The binder covered a strand near the start of its target, an anti-sigma factor antagonist from Quadrisphaera, along with the neighboring face of a helix. This surface offered exposed backbone, acidic side chains and a hydrophobic patch.

Target sequence: MRRPLDVDLHRNDENDEVEVLHLIGDLDLQSAPELRGWSSELLAEPADGGERATVVVVDLTDVPFVDSTGVGALLSVRREVRARGGELVLAGPSPELRHLLGSLGLPAVLRVYDTRDDAVAHLRQPDVSS

Starting nanobody (VHH): EVQLQASGGGLVQAGGSLRLSCAASGRTRYIGYVAWFRQAPGKEREFVTAINWRGGDTSYTDSVKGRFTISRDNAKNTVYLEMNSLKPEDTAVYYCATHLSLNNRIYEDEERYRYWGQGTQVTVSS

The predicted pose of the binder on its target:
């Protein structure tokens, strides 16, 4: 049974630079184009002075199914975020998705966290540089 | 963040009418769905009605169908609840709630709603 994909937005109250995309449902051939379109609209935010997020957390906790087309959509969103100088990370992927990412060699370029809270906590720790 | 201001409550006799308003401010561009919930004294908060922002689709709990109408005014970032044929059992604090979403769905589960107004009291006397 296919679940339609919903995307809810959650701004981190403590860090306005982080936008959480909470995905709910299946990320597959049918929903991948929807995700790409919705994400492009979000990333293009209007010139009315809105703050742009520099980090996008994709929360996959409520995504029971992701296929290779869905992974492709995630990579497309990441490319768009990085073209704007930002970063995209994943949170809460299923064991099956973790395995798929591993078989594709993607953990080298996609950071994965157990939960959205873990991702946000890690991103709030600035690099120590001299 | 989104801030919601509910207003329009009051005291009315059974059979009467009220109009509630829920005005949104802040990050309103991505409002996806808005709902009214209500909580009577000593009871759990319950879903009343919802509307999606973009498509205007609506849902109503059975006990209010035909009596309540939800609508929106996009120019004012405001949702209205017209309540007609009011009954004493409609007495409650009415809350509007919303969440930011990129899709066109609505939800009856209050856990889907992140932003809540402070509520407005509706009292229907017999």
């Amino acid at each position: 049974m296919r679940r339609p994909l919903d995307v809810d937005l959650h701004r981190n109250d403590e860090n306005d630079e982080v936008e959480v995309l909470h995905l709910i449902g299946d990320l597959d051939l049918q929903s991948a184009p929807e995700l790409r379109g919705w994400s492009s609209e979000l990333l293009a935010e209007p010139a009315d002075g809105g703050e742009r997020a520099t980090v996008v957390v994709v929360d996959l906790t409520d995504v029971p199914f992701v296929d290779s087309t869905g992974v492709g959509a995630l990579l497309s969103v990441r490319r768009e975020v990085r073209a704007r100088g930002g970063e995209l990370v994943l949170a809460g992927p299923s064991p099956e998705l973790r395995h798929l990412l591993g078989s594709l060699g993607l953990p080298a370029v996609l950071r994965v966290y157990d939960t959205r809270d873990d991702a946000v906590a890690h991103l709030r720790q600035p690099d120590v540089s001299s | 963040e989104v801030q919601l201001q509910a207003s329009g409550g009051g005291l009315v006799q059974a059979g009467g009418s009220l109009r509630l308003s829920c005005a949104a401010s802040g990050r309103t561009r991505y409002i996806g769905y808005v709902a009214w919930f209500r909580q009577a004294p000593g009871k759990e908060r319950e879903f009343v009605t919802a509307i999606n922002w973009r498509g205007g689709d609506t849902s109503y709990t059975d006990s209010v169908k035909g009596r309540f109408t939800i609508s929106r005014d996009n120019a004012k970032n405001t949702v209205y609840l017209e309540m007609n044929s009011l009954k004493p059992e409609d007495t409650a604090v009415y809350y509007c709630a919303t969440h930011l979403s990129l899709n066109n769905r609505i939800y009856e589960d209050e856990e889907r709603y992140r932003y809540w107004g402070q509520g407005t009291q509706v009292t229907v006397s017999s």

Residues are numbered sequentially along each chain, without an antibody numbering scheme. All structures and outcomes here were computed, and none was checked by experiment.

The binder's CDR3 loop ran along the target's strand from Asp6 to His10, while CDR1 reached toward the target's Glu19 and helix residue Leu42.

The first variant put glutamate in place of Arg27 and tryptophan in place of Arg29, both in CDR1. Arg27 had formed a salt bridge with the target's Glu19, close to its Arg11, while Arg29 had grazed the target's Glu41 and Glu45. Predicted binding was greatly reduced, and no reliable pose emerged. Removing positive charge beside these glutamates may have been costly.

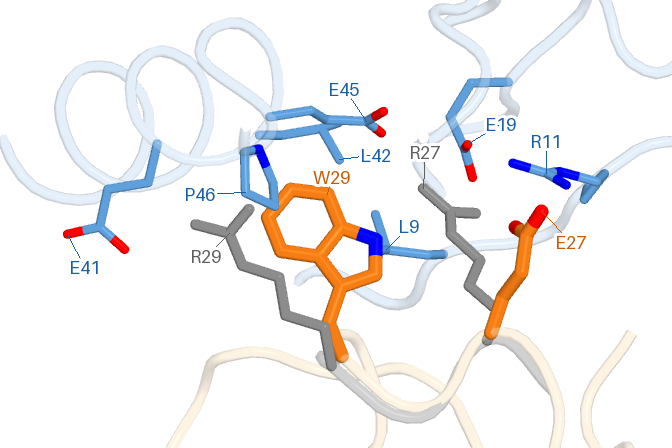
Glu27 and Trp29 overlaid on the earlier pose near the target's Glu19 and Glu45, with old side chains gray, new ones orange and target residues blue. In every panel, a dashed line is a polar contact in that particular model; a bond that most other predictions lack is treated as absent in the text.

The next variant had lysine in place of Arg27, the partner of the target's Glu19, and tryptophan in place of CDR1's Tyr30, which had rested against the target's Leu9 and Leu42. The pair was expected to reduce affinity. The binder's placement was uncertain, so contacts could not say which replacement was responsible.

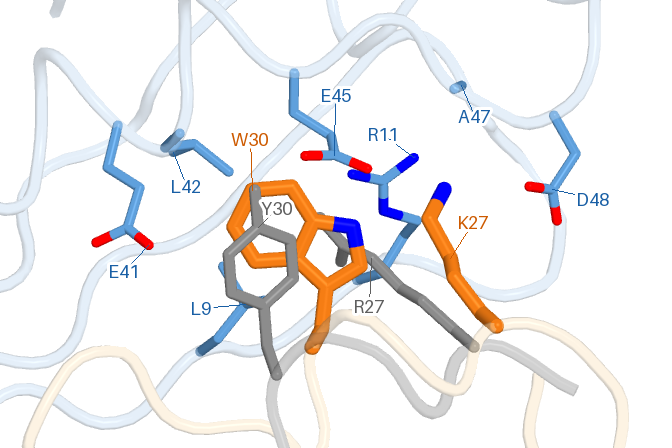
Lys27 and Trp30 with the target's Arg11, Leu9 and Leu42.

Tryptophan in place of Tyr30 was then tried alone, against the same target leucines. Predicted binding improved, making this the best design so far. The larger ring kept both leucine contacts, extended to the target's Glu41 and Glu45, and hydrogen-bonded to Glu45. An indole probably suited this greasy patch with a polar rim. The result also pointed to lysine as the previous variant's liability.

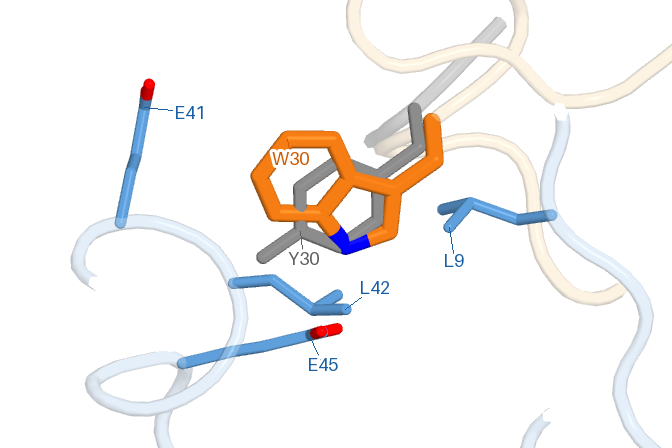
Trp30 among the target's Leu9, Glu41, Leu42 and Glu45.

On that design came lysine in place of Arg27, glutamine in place of Trp30 and arginine in place of Tyr33. Here Arg27 had bridged to the target's Glu19 and Glu45, Trp30 had covered the leucine patch, and Tyr33 had hydrogen-bonded to the target's Asp8. Predicted binding fell sharply, with no dependable pose. Losing the ring plausibly hurt, though lysine was already suspect.

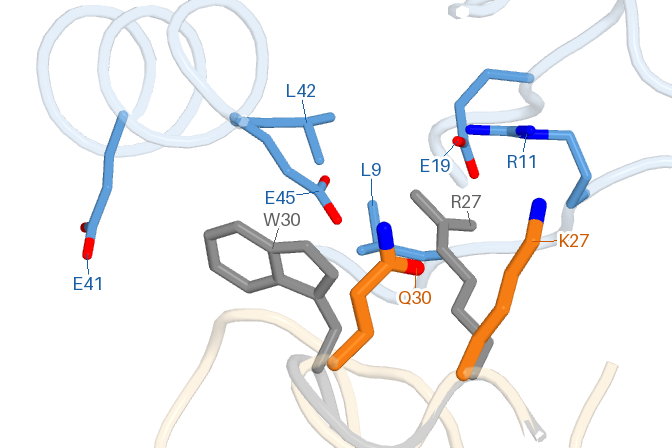
Lys27 and Gln30 overlaid on the earlier pose near the target's Glu19, Leu9 and Leu42.

In CDR3, a variant placed serine instead of Asn103 and histidine instead of Tyr107. Both old residues had hydrogen-bonded to the target's Asp6, and Asn103 had also touched its Trp38 and bonded to its Val7 backbone. The pair was expected to enhance affinity greatly, and both were carried forward. The new residues made the same contacts, leaving the gain unexplained. Smaller side chains may have fitted more comfortably, but neither could be credited alone.

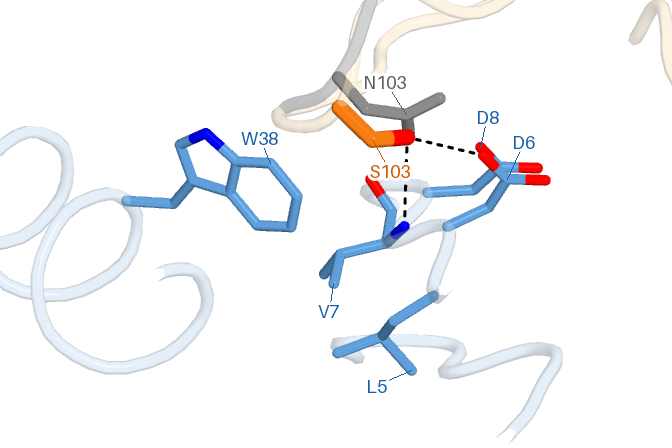
Ser103 beside the target's Asp6, Val7 and Trp38.

Tyrosine then returned in place of Trp30, which had spanned the target's leucines and helix glutamates, and asparagine in place of Ser103, beside the target's Asp6 and Trp38. Predicted binding was reduced. Asn103 matched serine's contacts, but Tyr30 lost Glu41 and Glu45, although the binder's Arg29 picked up a salt bridge to Glu45. This fitted the earlier advantage of tryptophan without settling serine's share.

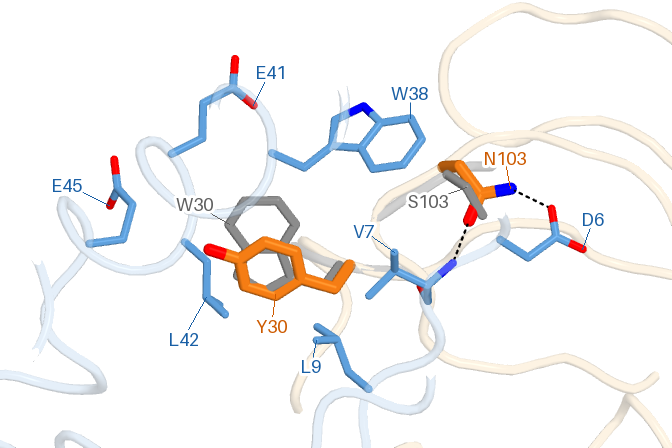
Tyr30 and Asn103 with the target's Leu9, Leu42, Asp6 and Trp38.

Another CDR3 variant carried isoleucine in place of Leu102 and threonine in place of Arg112. Leu102 had nestled among the target's Val7, Leu9, Trp38 and Leu42, and Arg112 had formed salt bridges with its Asp6 and Asp8. A large reduction in affinity was predicted. Isoleucine retained leucine's contacts, whereas threonine made no lasting ones, and the binder's Ser101 lost its hydrogen bond to Asp8. The missing positive charge was the likelier cause.

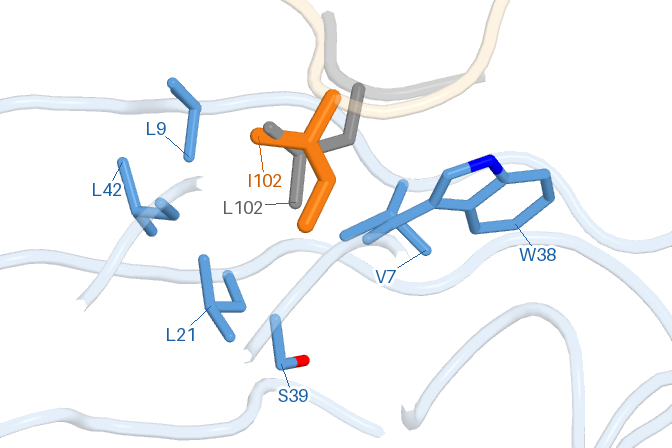
Ile102 among the target's Val7, Leu9, Trp38 and Leu42.

Tyrosine in place of Arg27 was combined with methionine in place of Arg112, the arginines that had paired with the target's Glu19 and its strand aspartates, respectively. Predicted binding dropped steeply, and the complex had no trustworthy arrangement. Neutral side chains presumably could not stand in for those salt bridges.

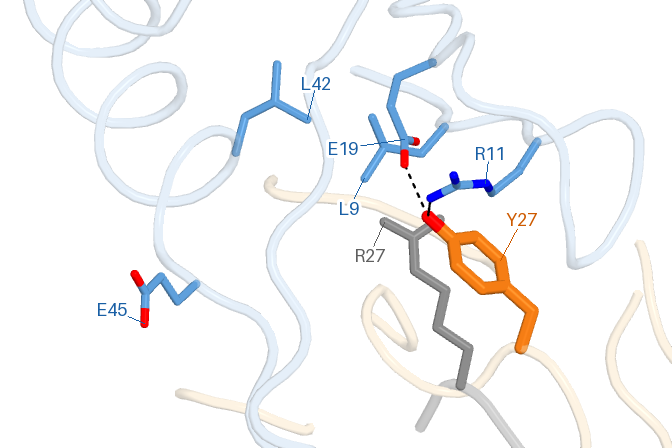
Tyr27 near the target's Arg11 and Glu19.

Next came phenylalanine in place of both Arg29 and Arg114, with threonine in place of Arg112. Arg29 had brushed the target's Glu41, Glu45 and Pro46, Arg112 had engaged its Asp6 and Asp8, and Arg114 had bonded to its His10 and Asp13. These replacements were expected to reduce affinity greatly. No pose was convincing, perhaps because so much positive charge had been withdrawn from an acidic surface.

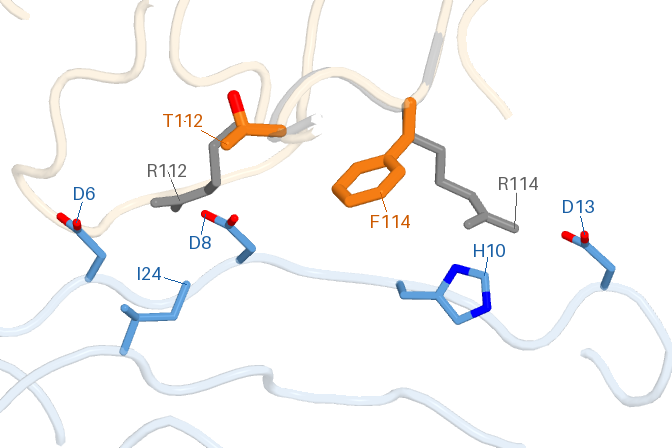
Thr112 and Phe114 overlaid on the earlier pose near the target's Asp6, Asp8, His10 and Asp13.

Arginine in place of Ser103 changed the residue that had hydrogen-bonded to the target's Asp6 and Val7 backbone. Predicted binding was much reduced. Arginine still touched the target's Trp38 and made a backbone bond with Val7, but it did not engage Asp6, and the binder's His99 and Ser101 lost their contacts with Asp8. The long side chain probably disturbed the loop's fit, despite its complementary charge.

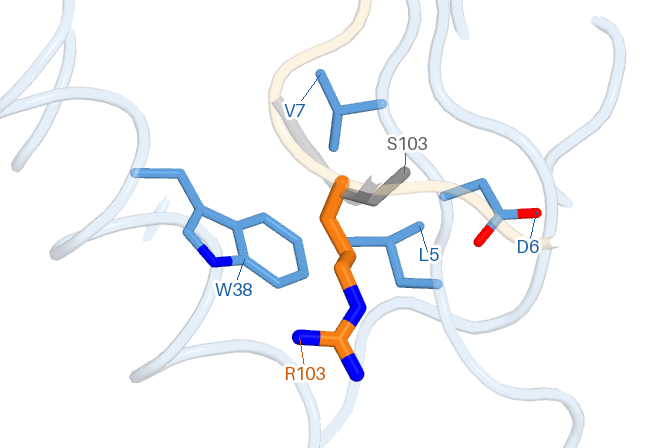
Arg103 with the target's Asp6, Val7 and Trp38.

A further variant had serine in place of Tyr33, threonine in place of Gly55 in CDR2, and glutamate in place of Asp109 in CDR3. Tyr33 had by now only skimmed the target's Asp8, and the others had no stable contact. Predicted binding improved, and all three joined the best design so far. None of the new residues touched the target steadily, but the binder's His99 now hydrogen-bonded to Asp8 instead of merely resting against it. Any benefit was probably indirect and could not be assigned to one replacement.

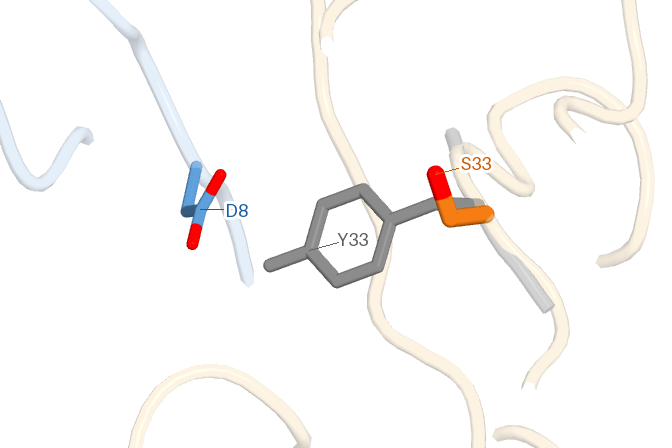
Ser33 with the target's Asp8.

Aspartate was then tried in place of Ser103, the hydrogen-bond partner of the target's Asp6. Affinity was predicted to fall markedly, and the binder found no reliable position. Repulsion from Asp6 was a reasonable explanation. Together with the arginine result, this suggested a site suited to small, neutral side chains.

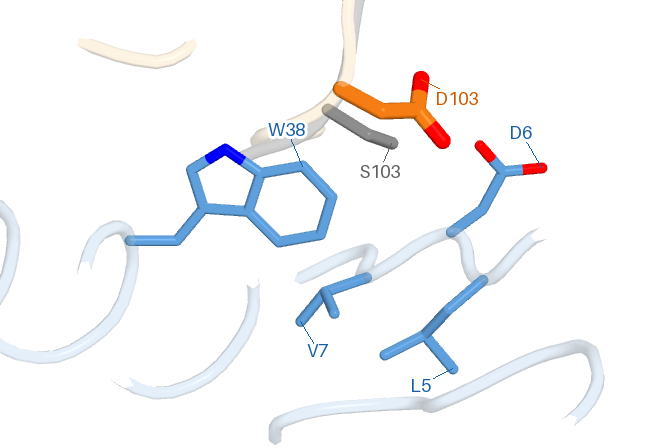
Asp103 overlaid on the earlier pose near the target's Asp6, Val7 and Trp38.

Back in CDR1, glutamate in place of Arg27 accompanied leucine in place of Arg29. The former arginine had paired with the target's Glu19, and the latter had lightly touched its Glu45. Predicted binding was greatly reduced. Without a credible pose, the two effects could not be separated.

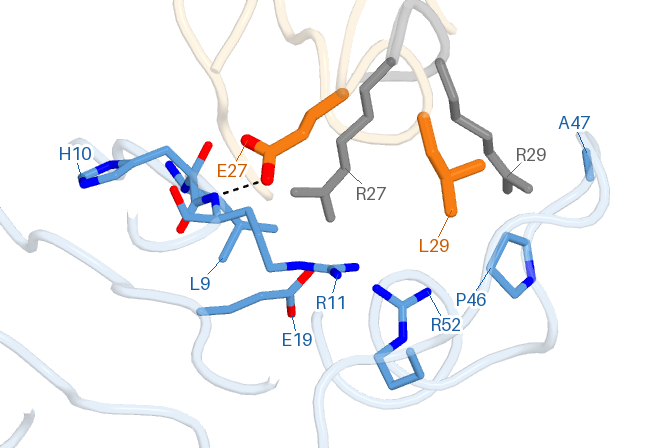
Glu27 and Leu29 with the target's Arg11, Glu19 and Pro46.

Glutamate in place of Arg27 was also tried alone, where arginine had sat between the target's oppositely charged Glu19 and Arg11. This was expected to reduce affinity substantially. Glutamate formed a salt bridge with Arg11, but the Glu19 bridge disappeared, as did the hydrogen bonds from the binder's Ser101 to Asp8 and from its Leu102 to the Val7 backbone. Relieving a local repulsion apparently could not compensate for unsettling the wider interface.

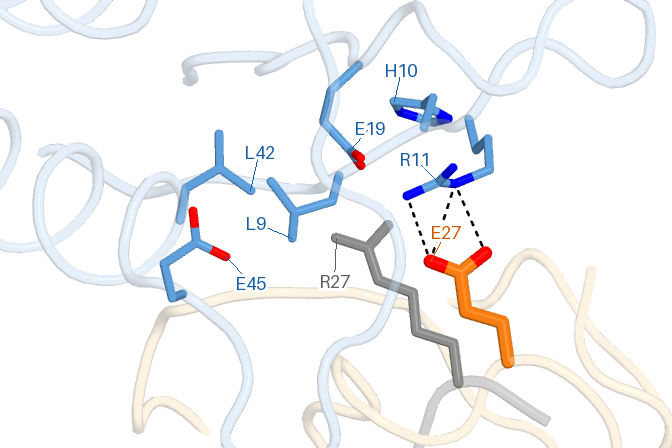
Glu27 near the target's Arg11 and Glu19.

Alanine in place of Arg29, threonine in place of Ser101 and tyrosine in place of Leu102 came together. Arg29 had grazed the target's Glu45, Ser101 had bonded to its Val7 backbone and Asp8, and Leu102 had filled its hydrophobic patch. Predicted binding suffered a large reduction. Alanine and threonine preserved their predecessors' contacts, but tyrosine packed only against the target's Trp38, and neighboring hydrogen bonds were lost. The ring may have been too bulky for leucine's seat.

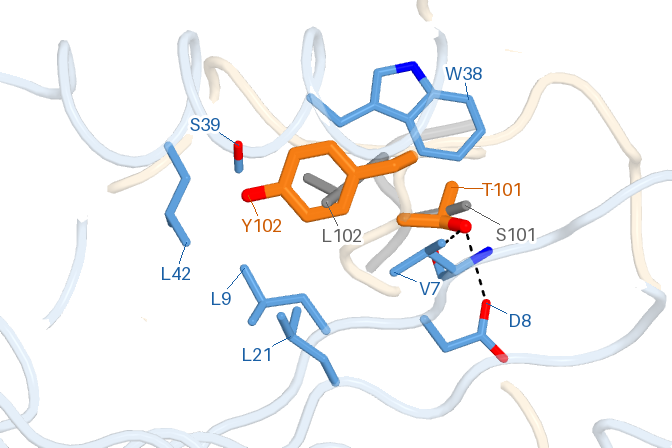
Thr101 and Tyr102 with the target's Val7, Asp8, Leu9, Trp38 and Leu42.

Phenylalanine in place of Arg27 was paired with asparagine in place of His99, whose old side chains had bonded to the target's Glu19 and Asp8, respectively. The expected result was much weaker affinity. Phenylalanine found no steady partner and asparagine scarcely reached Asp8, so either lost polar contact could have contributed.

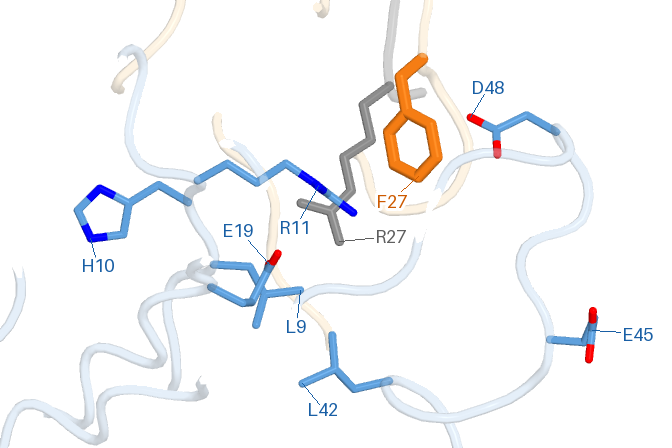
Phe27 near the target's Arg11 and Glu19.

Histidine in place of Arg29 altered a residue that had only brushed the target's Glu45. Predicted binding was essentially unchanged, and the replacement was not kept. Histidine lay against Glu45, and the binder's Glu1 gained contact with the target's His10. This peripheral arginine seemed dispensable, suggesting that accompanying replacements drove the earlier losses, though not every side chain was necessarily tolerated here.

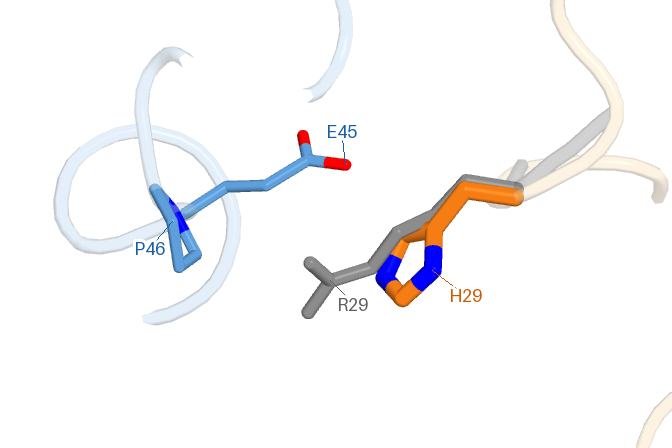
His29 beside the target's Glu45 and Pro46.

The overall best design carried Trp30, Ser33, Thr55, Ser103, His107 and Glu109. Its predicted binding was greatly improved over the start, with a confidently modelled interface.

Final sequence: EVQLQASGGGLVQAGGSLRLSCAASGRTRWIGSVAWFRQAPGKEREFVTAINWRTGDTSYTDSVKGRFTISRDNAKNTVYLEMNSLKPEDTAVYYCATHLSLSNRIHEEEERYRYWGQGTQVTVSS

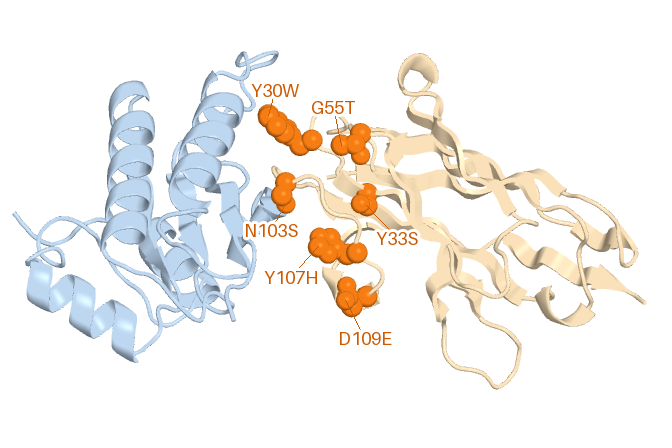
The whole final complex, with the target pale blue, the binder pale orange and side chains differing from the start as orange spheres.

For this target, the predictions favored a CDR3 whose Leu100 and Leu102 paired backbone to backbone with the strand, with Leu102 tucked into the hydrophobic patch and Trp30 extending across the helix. The target's Asp6 and Asp8 were best met by the binder's Arg105 and Arg112, alongside hydrogen bonds from His99, Ser101 and a small, neutral residue at 103. The binder's Arg114 lay against the target's His10. Position 27 favored arginine facing the target's Glu19, with even lysine appearing a poor substitute, while position 29 allowed some freedom. The predictions argued against losing Arg27 or Arg112, placing a charged residue at 103 and, less certainly, putting an aromatic ring at 102.